# Designing a nanobody against an Arm DNA-binding domain

How can one binder suit a surface that mixes opposite charges, oily side chains and exposed backbone? That is the problem posed by this site on an Arm DNA-binding domain-containing protein from Pseudomonadota, where a helix lies beside the edge of a sheet.

Target sequence: MLNDAKLRGAKPRDKAYKLTDSHRLYLEVKPSGGKLWRWNYSYDGKQKSMNFGIYPMVSLLDARTKRDEAYAVLC

Starting nanobody: QVQLVESGGGLVQPGGSLRLSCAASGIDISINAMGWYRQAPGKQRELVARSLVSGSTEYADSVKGRFTISRDNDKSTVYLQMNSLKPEDTAVYYCNIWYVNRRLNSQLDSWGQGTQVTVSS

Numbering is sequential along each chain, with no antibody scheme applied. All structures and binding outcomes here are computed, not measured.

The target's helix presents Asp62, Thr65, Lys66 and Glu69, met by side chains from the nanobody's framework and all three binding loops. The nanobody's third loop, CDR3, also pairs its backbone with the target's strand at Asn51. Each round introduces mutations into the running best, initially the starting nanobody.

## Round 1: Arg50Leu and Ser106Val

I'm tempted to drop this pair from the panel. Would that mean missing a better binder?

Prediction: No, binding declines sharply.

The binder's Arg50, in CDR2, forms a salt bridge with target Asp62 and rests against Thr65, while its Ser106, in CDR3, touches target Asn51. The variant has no reliable modelled pose. Leucine cannot form that bridge, and branched valine may crowd the strand, but their effects cannot be separated.

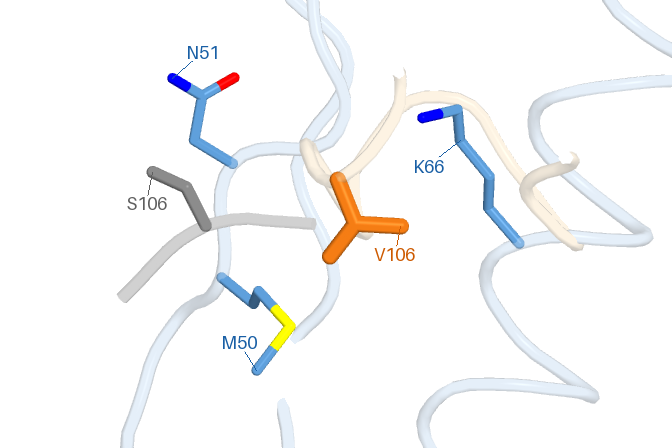
Ser106Val overlaid on the earlier pose near target Met50, Asn51 and Lys66, with the old side chain gray, the new one orange and target residues blue. These views use one predicted model apiece and draw its polar contacts as dashes; the text follows the consensus of the predictions, so the two can differ.

## Round 2: Ala33Arg and Arg50Asp

Are these mutations deleterious to binding?

Prediction: Yes, severely.

The binder's Ala33, in CDR1, sits against target Glu69. Arginine might complement that acid but needs far more room, and aspartate at binder position 50 would face target Asp62 with a like charge. Either could explain why no convincing complex emerges.

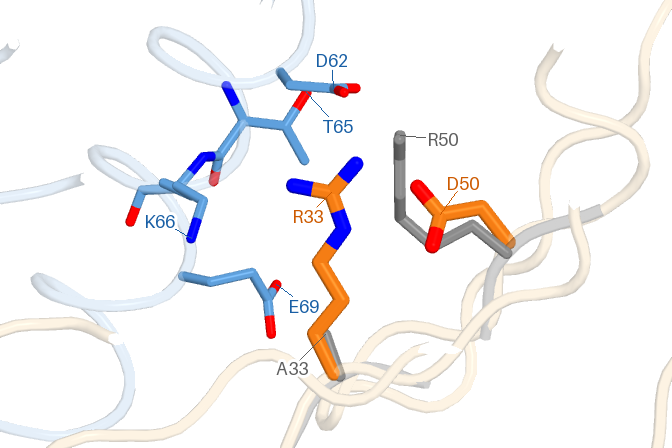
Ala33Arg and Arg50Asp overlaid on the earlier pose, with target Asp62, Thr65, Lys66 and Glu69.

## Round 3: Leu52Asp and Trp98Phe

Would you tag this variant better, worse or tie?

Prediction: Worse, by a wide margin.

The binder's Leu52, in CDR2, leans on target Glu69, and its Trp98, in CDR3, covers target Asp62, Thr65 and Lys66. The variant's placement is uncertain. Plausibly, aspartate repels the glutamate while the smaller ring covers less of the helix.

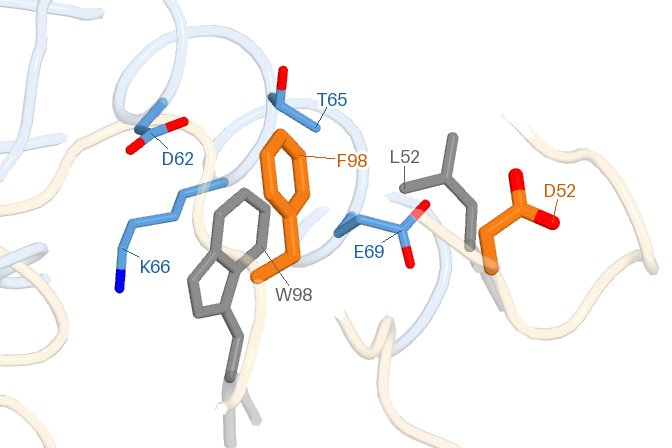
Trp98Phe and Leu52Asp overlaid on the earlier pose, with target Asp62, Thr65, Lys66 and Glu69.

## Round 4: Trp98Arg

What is the expected binding outcome relative to the running best?

Prediction: Likely much impaired.

This single mutation is enough to leave the nanobody without a dependable pose. Arginine could in principle pair with target Asp62, but it would also approach Lys66. The result suggests that this stretch of helix prefers a broad, uncharged ring.

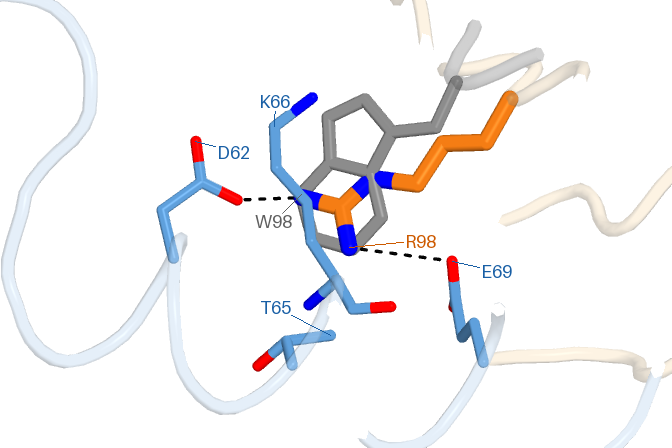
Trp98Arg with target Asp62, Thr65, Lys66 and Glu69.

## Round 5: Leu108Pro

Can I order this variant without worrying about losing binding?

Prediction: No, binding likely drops steeply.

The binder's Leu108 only grazes target Asn51 and Lys66, so lost contacts hardly explain why the variant finds no settled position. Proline restricts the backbone and removes an amide hydrogen. It may distort CDR3 right beside binder residue 107, which pairs with the target's strand.

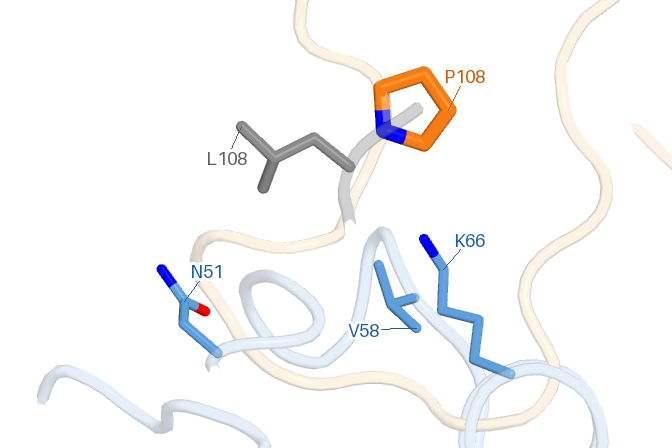
Leu108Pro overlaid on the earlier pose, with target Asn51, Val58 and Lys66.

## Round 6: Leu52Lys and Trp98His

How does this pair alter recognition of the target?

Prediction: Recognition worsens greatly.

Lysine at binder position 52 looks complementary to target Glu69, yet no trustworthy complex results. Histidine is smaller and more polar than tryptophan, so lost coverage of the helix could outweigh any attraction. The lysine's own effect is unknown.

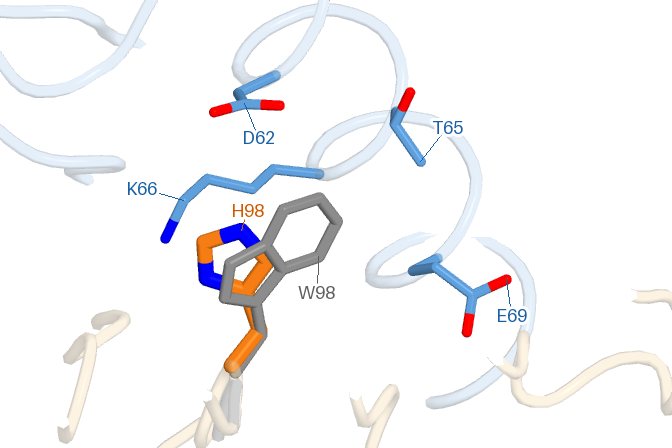
Trp98His overlaid on the earlier pose, with target Asp62, Thr65, Lys66 and Glu69.

## Round 7: Trp98Tyr and Gln107Leu

If I drop this pair from the panel, do I miss a better binder?

Prediction: No, binding falls considerably.

The binder's Gln107 lies against target Phe52 and Lys66, with hydrogen bonds from its backbone to Asn51 and Lys66. The variant cannot be placed with confidence. Tyrosine may cover the helix less well than tryptophan, or branched leucine may fit poorly where glutamine lay.

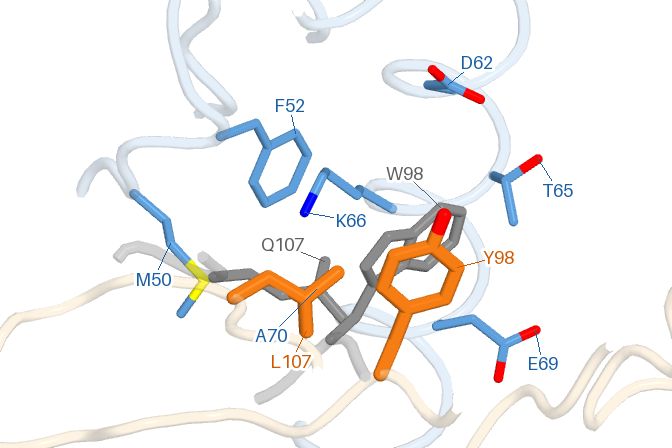
Gln107Leu and Trp98Tyr with target residues including Phe52, Asp62, Thr65 and Lys66.

## Round 8: Asn105Tyr and Leu108Glu

Is this combination deleterious to binding?

Prediction: Yes, it is deleterious.

The binder's Asn105, in CDR3, hydrogen-bonds to target Tyr41 and pairs backbone to backbone with Asn51. The variant's pose is unresolved. A rigid ring may not fit there, or the new charge at binder position 108 may unsettle the loop. The starting design remains the running best.

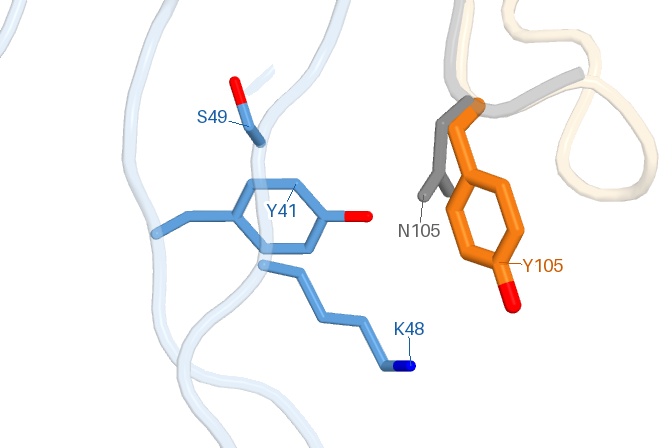
Asn105Tyr with target Tyr41, Lys48 and Ser49.

## Round 9: Ser106Ala and Gln107Met

Which tag fits this variant: better, worse or tie?

Prediction: Better, by a wide margin.

The binder's Ala106 touches target Asn51 as serine did. Its Met107 retains glutamine's backbone hydrogen bonds and contacts with target Phe52 and Lys66, and also reaches Ala70. A flexible, nonpolar chain probably suits this hydrophobic recess between strand and helix, although alanine may share the credit. Both mutations are carried forward.

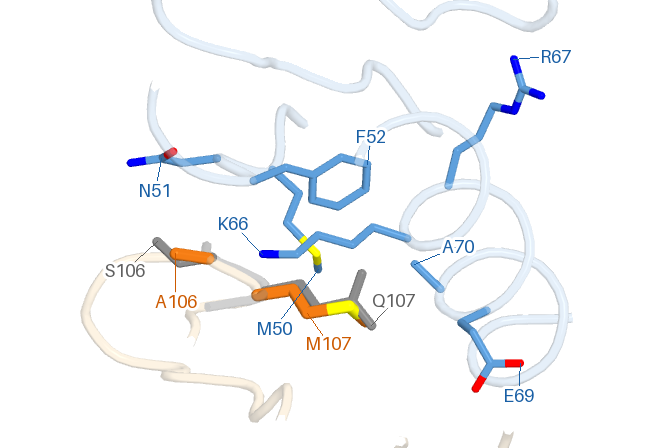
Gln107Met and Ser106Ala with target residues including Asn51, Phe52, Lys66 and Ala70.

## Round 10: Asn105Val and Leu108Ile

What binding outcome is expected against the new running best?

Prediction: Likely impaired.

In the running best, the binder's Asn105 hydrogen-bonds to both target Tyr41 and the backbone of Ser49. Valine keeps the backbone pairing with target Asn51 but trades those two bonds for nonpolar contact with Tyr41 and Met50. That may be a poor exchange, though the binder's Ile108 also loses leucine's faint contact with target Lys66.

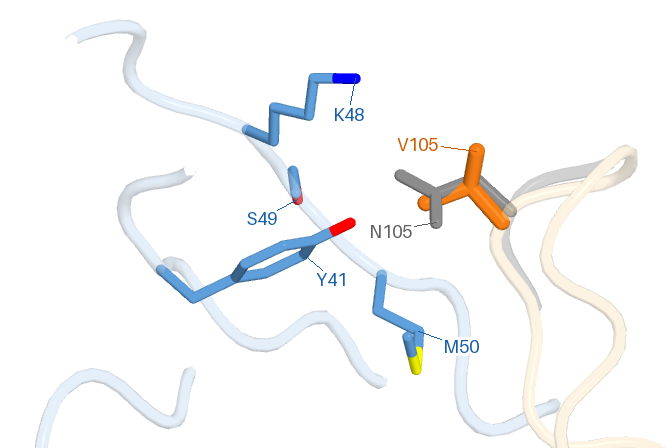
Asn105Val with target Tyr41, Lys48, Ser49 and Met50.

## Round 11: Asn105Arg

Can I order this one without fear of weaker binding?

Prediction: Yes, binding should hold about steady.

Arginine loses the hydrogen bond to target Tyr41 and lies along Lys48, gaining contact but bringing like charges together. Unlike valine, it keeps the bond to the target's Ser49 backbone, and the Asn51 pairing persists. Those retained bonds may explain the tie. The running best keeps asparagine.

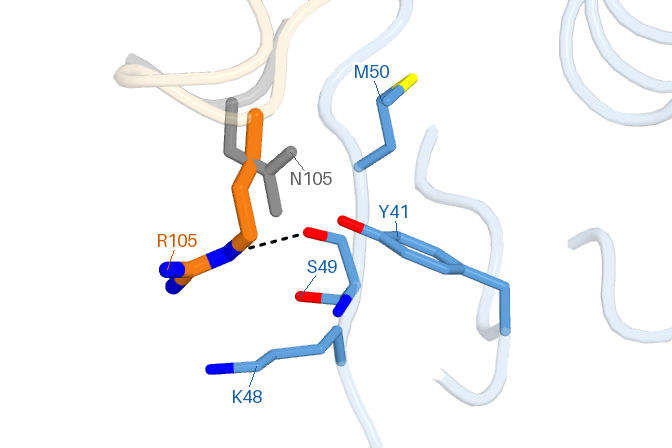
Asn105Arg with target Tyr41, Lys48, Ser49 and Met50.

## Round 12: Arg50Lys and Trp98Phe

What do these mutations do to recognition?

Prediction: Recognition worsens.

At binder position 50, arginine now only brushes target Asp62, and lysine does likewise. Phenylalanine still meets target Asp62, Thr65 and Lys66 but misses Glu69, which tryptophan reaches in the running best. The binder's Leu52 loses Glu69 too. The smaller ring is the likelier cause, though it is not tested alone.

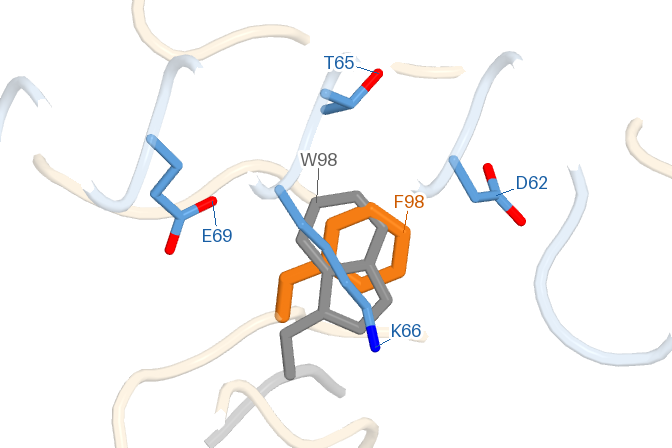
Trp98Phe with target Asp62, Thr65, Lys66 and Glu69.

## Round 13: Val100Ile

I'm tempted to leave this mutation out. Would I miss a better binder?

Prediction: Yes, keep it, because it binds better.

The binder's Val100, in CDR3, makes no consistent target contact. Isoleucine, one carbon larger, reaches target Met50, Ala70, Val73 and Leu74, probably shielding this oily patch from water. The binder's Arg102 also regains a hydrogen bond to target Tyr43 seen at the start. Ile100 joins the running best.

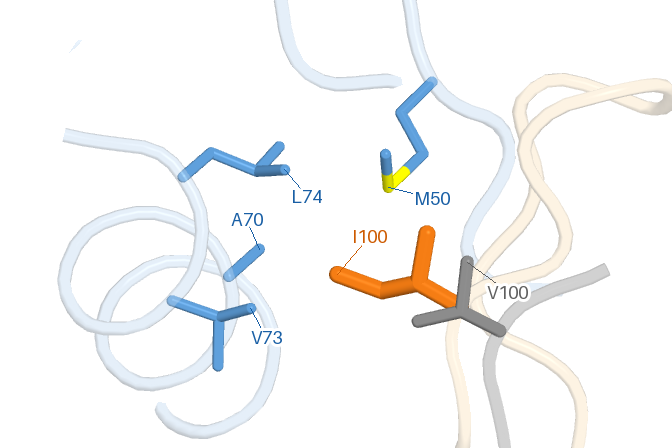
Val100Ile with target Met50, Ala70, Val73 and Leu74.

## Round 14: Arg102Ser

Does this mutation harm binding?

Prediction: No, it is roughly neutral.

The binder's Arg102, in CDR3, rests on target Tyr43 and hydrogen-bonds to it, whereas serine makes no lasting contact. The contacts do not explain the tie, but an exposed hydrogen bond may offer little over bonding to water. Arginine stays.

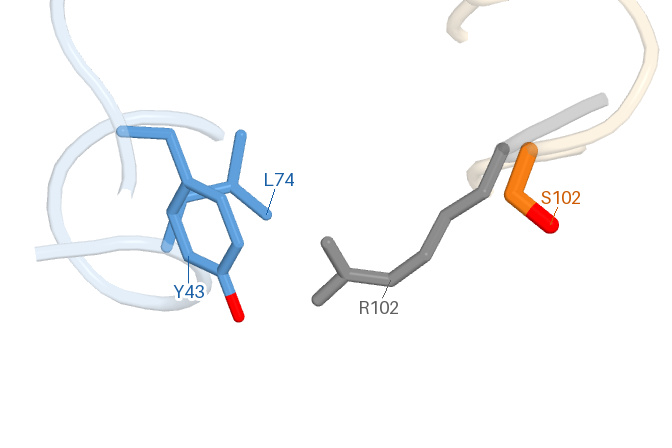
Arg102Ser with target Tyr43 and Leu74.

## Round 15: Leu52Tyr and Arg102Lys

Better, worse or tie: how would you tag this variant?

Prediction: Much worse.

The binder's Tyr52 adds target Thr65 to leucine's Glu69 contact, while its Lys102 scarcely reaches target Tyr43. Elsewhere, the binder's Arg50 loses its Asp62 salt bridge, which is present again in the running best, and its Val53 no longer rests against target Glu69. Since position 102 tolerates serine, suspicion falls on the bulky tyrosine, which may displace CDR2.

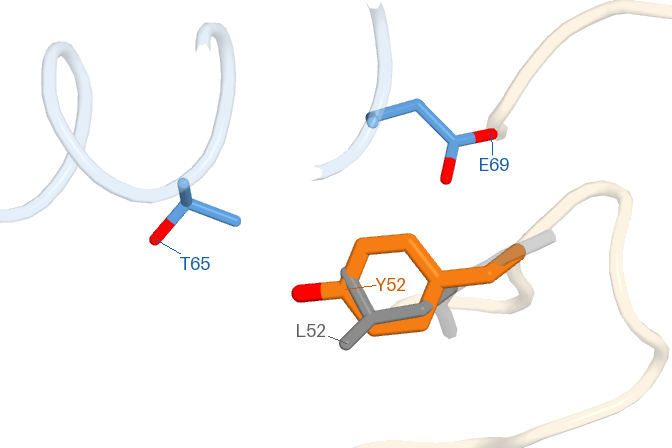
Leu52Tyr with target Thr65 and Glu69.

## Round 16: Ala33Ser and Glu58Lys

How is this variant expected to bind relative to the running best?

Prediction: Binding is likely improved.

The binder's Glu58, in CDR2, only skims target Thr65, whereas lysine hydrogen-bonds to it and may better suit the helix's acidic residues. The binder's Ser33 touches target Glu69 more lightly than alanine did. Neither mutation is isolated. The same Arg50 and Val53 contacts vanish as in round 15, so their loss alone probably does not explain that decline. Both mutations are kept.

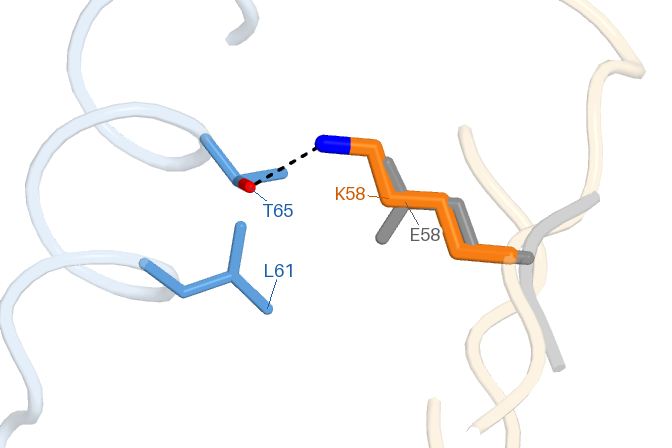
Glu58Lys with target Leu61 and Thr65.

## The overall best design

The round 16 design carries Ala33Ser, Glu58Lys, Val100Ile, Ser106Ala and Gln107Met. It has a confidently modelled interface and is predicted to bind far better than the start.

Final nanobody: QVQLVESGGGLVQPGGSLRLSCAASGIDISINSMGWYRQAPGKQRELVARSLVSGSTKYADSVKGRFTISRDNDKSTVYLQMNSLKPEDTAVYYCNIWYINRRLNAMLDSWGQGTQVTVSS

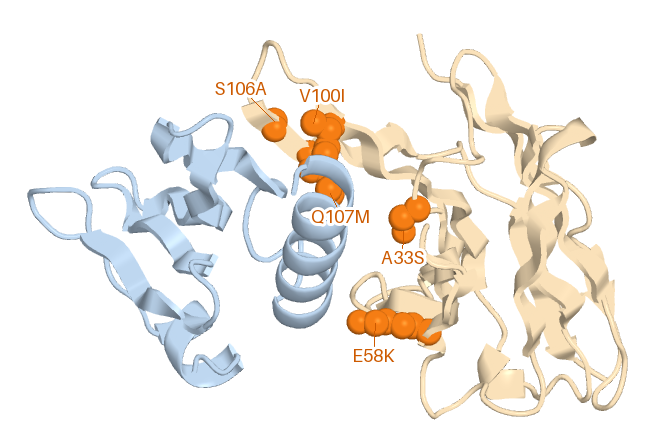
The final complex, with the target pale blue, the binder pale orange and side chains that differ from the start as orange spheres.

## What this target wants from a binder

The predictions favor nonpolar side chains between the target's helix and sheet: binder Ile100 against Met50, Ala70 and Val73, and binder Met107 against Phe52 and Ala70, with a small Ala106 beside it. They also favor a broad Trp98 across target Asp62, Thr65 and Lys66, since every variant replacing it fares worse.

Polar contacts frame this core. Binder residues 105 and 107 pair with the backbone of target Asn51, and position 105 seems to need a donor for the Ser49 backbone. Along the helix, binder Tyr37 bonds to Asp62, Lys58 to Thr65 and Asp109 to Lys66, while binder Leu52 and the Val53 backbone meet Glu69. Binder position 102 appears more forgiving.

The predictions argue most directly against arginine at binder position 98 and proline at 108. More tentatively, because the evidence comes from paired mutations, they disfavor smaller rings at 98, acids facing target Asp62 or Glu69, and a bulky ring at binder position 52.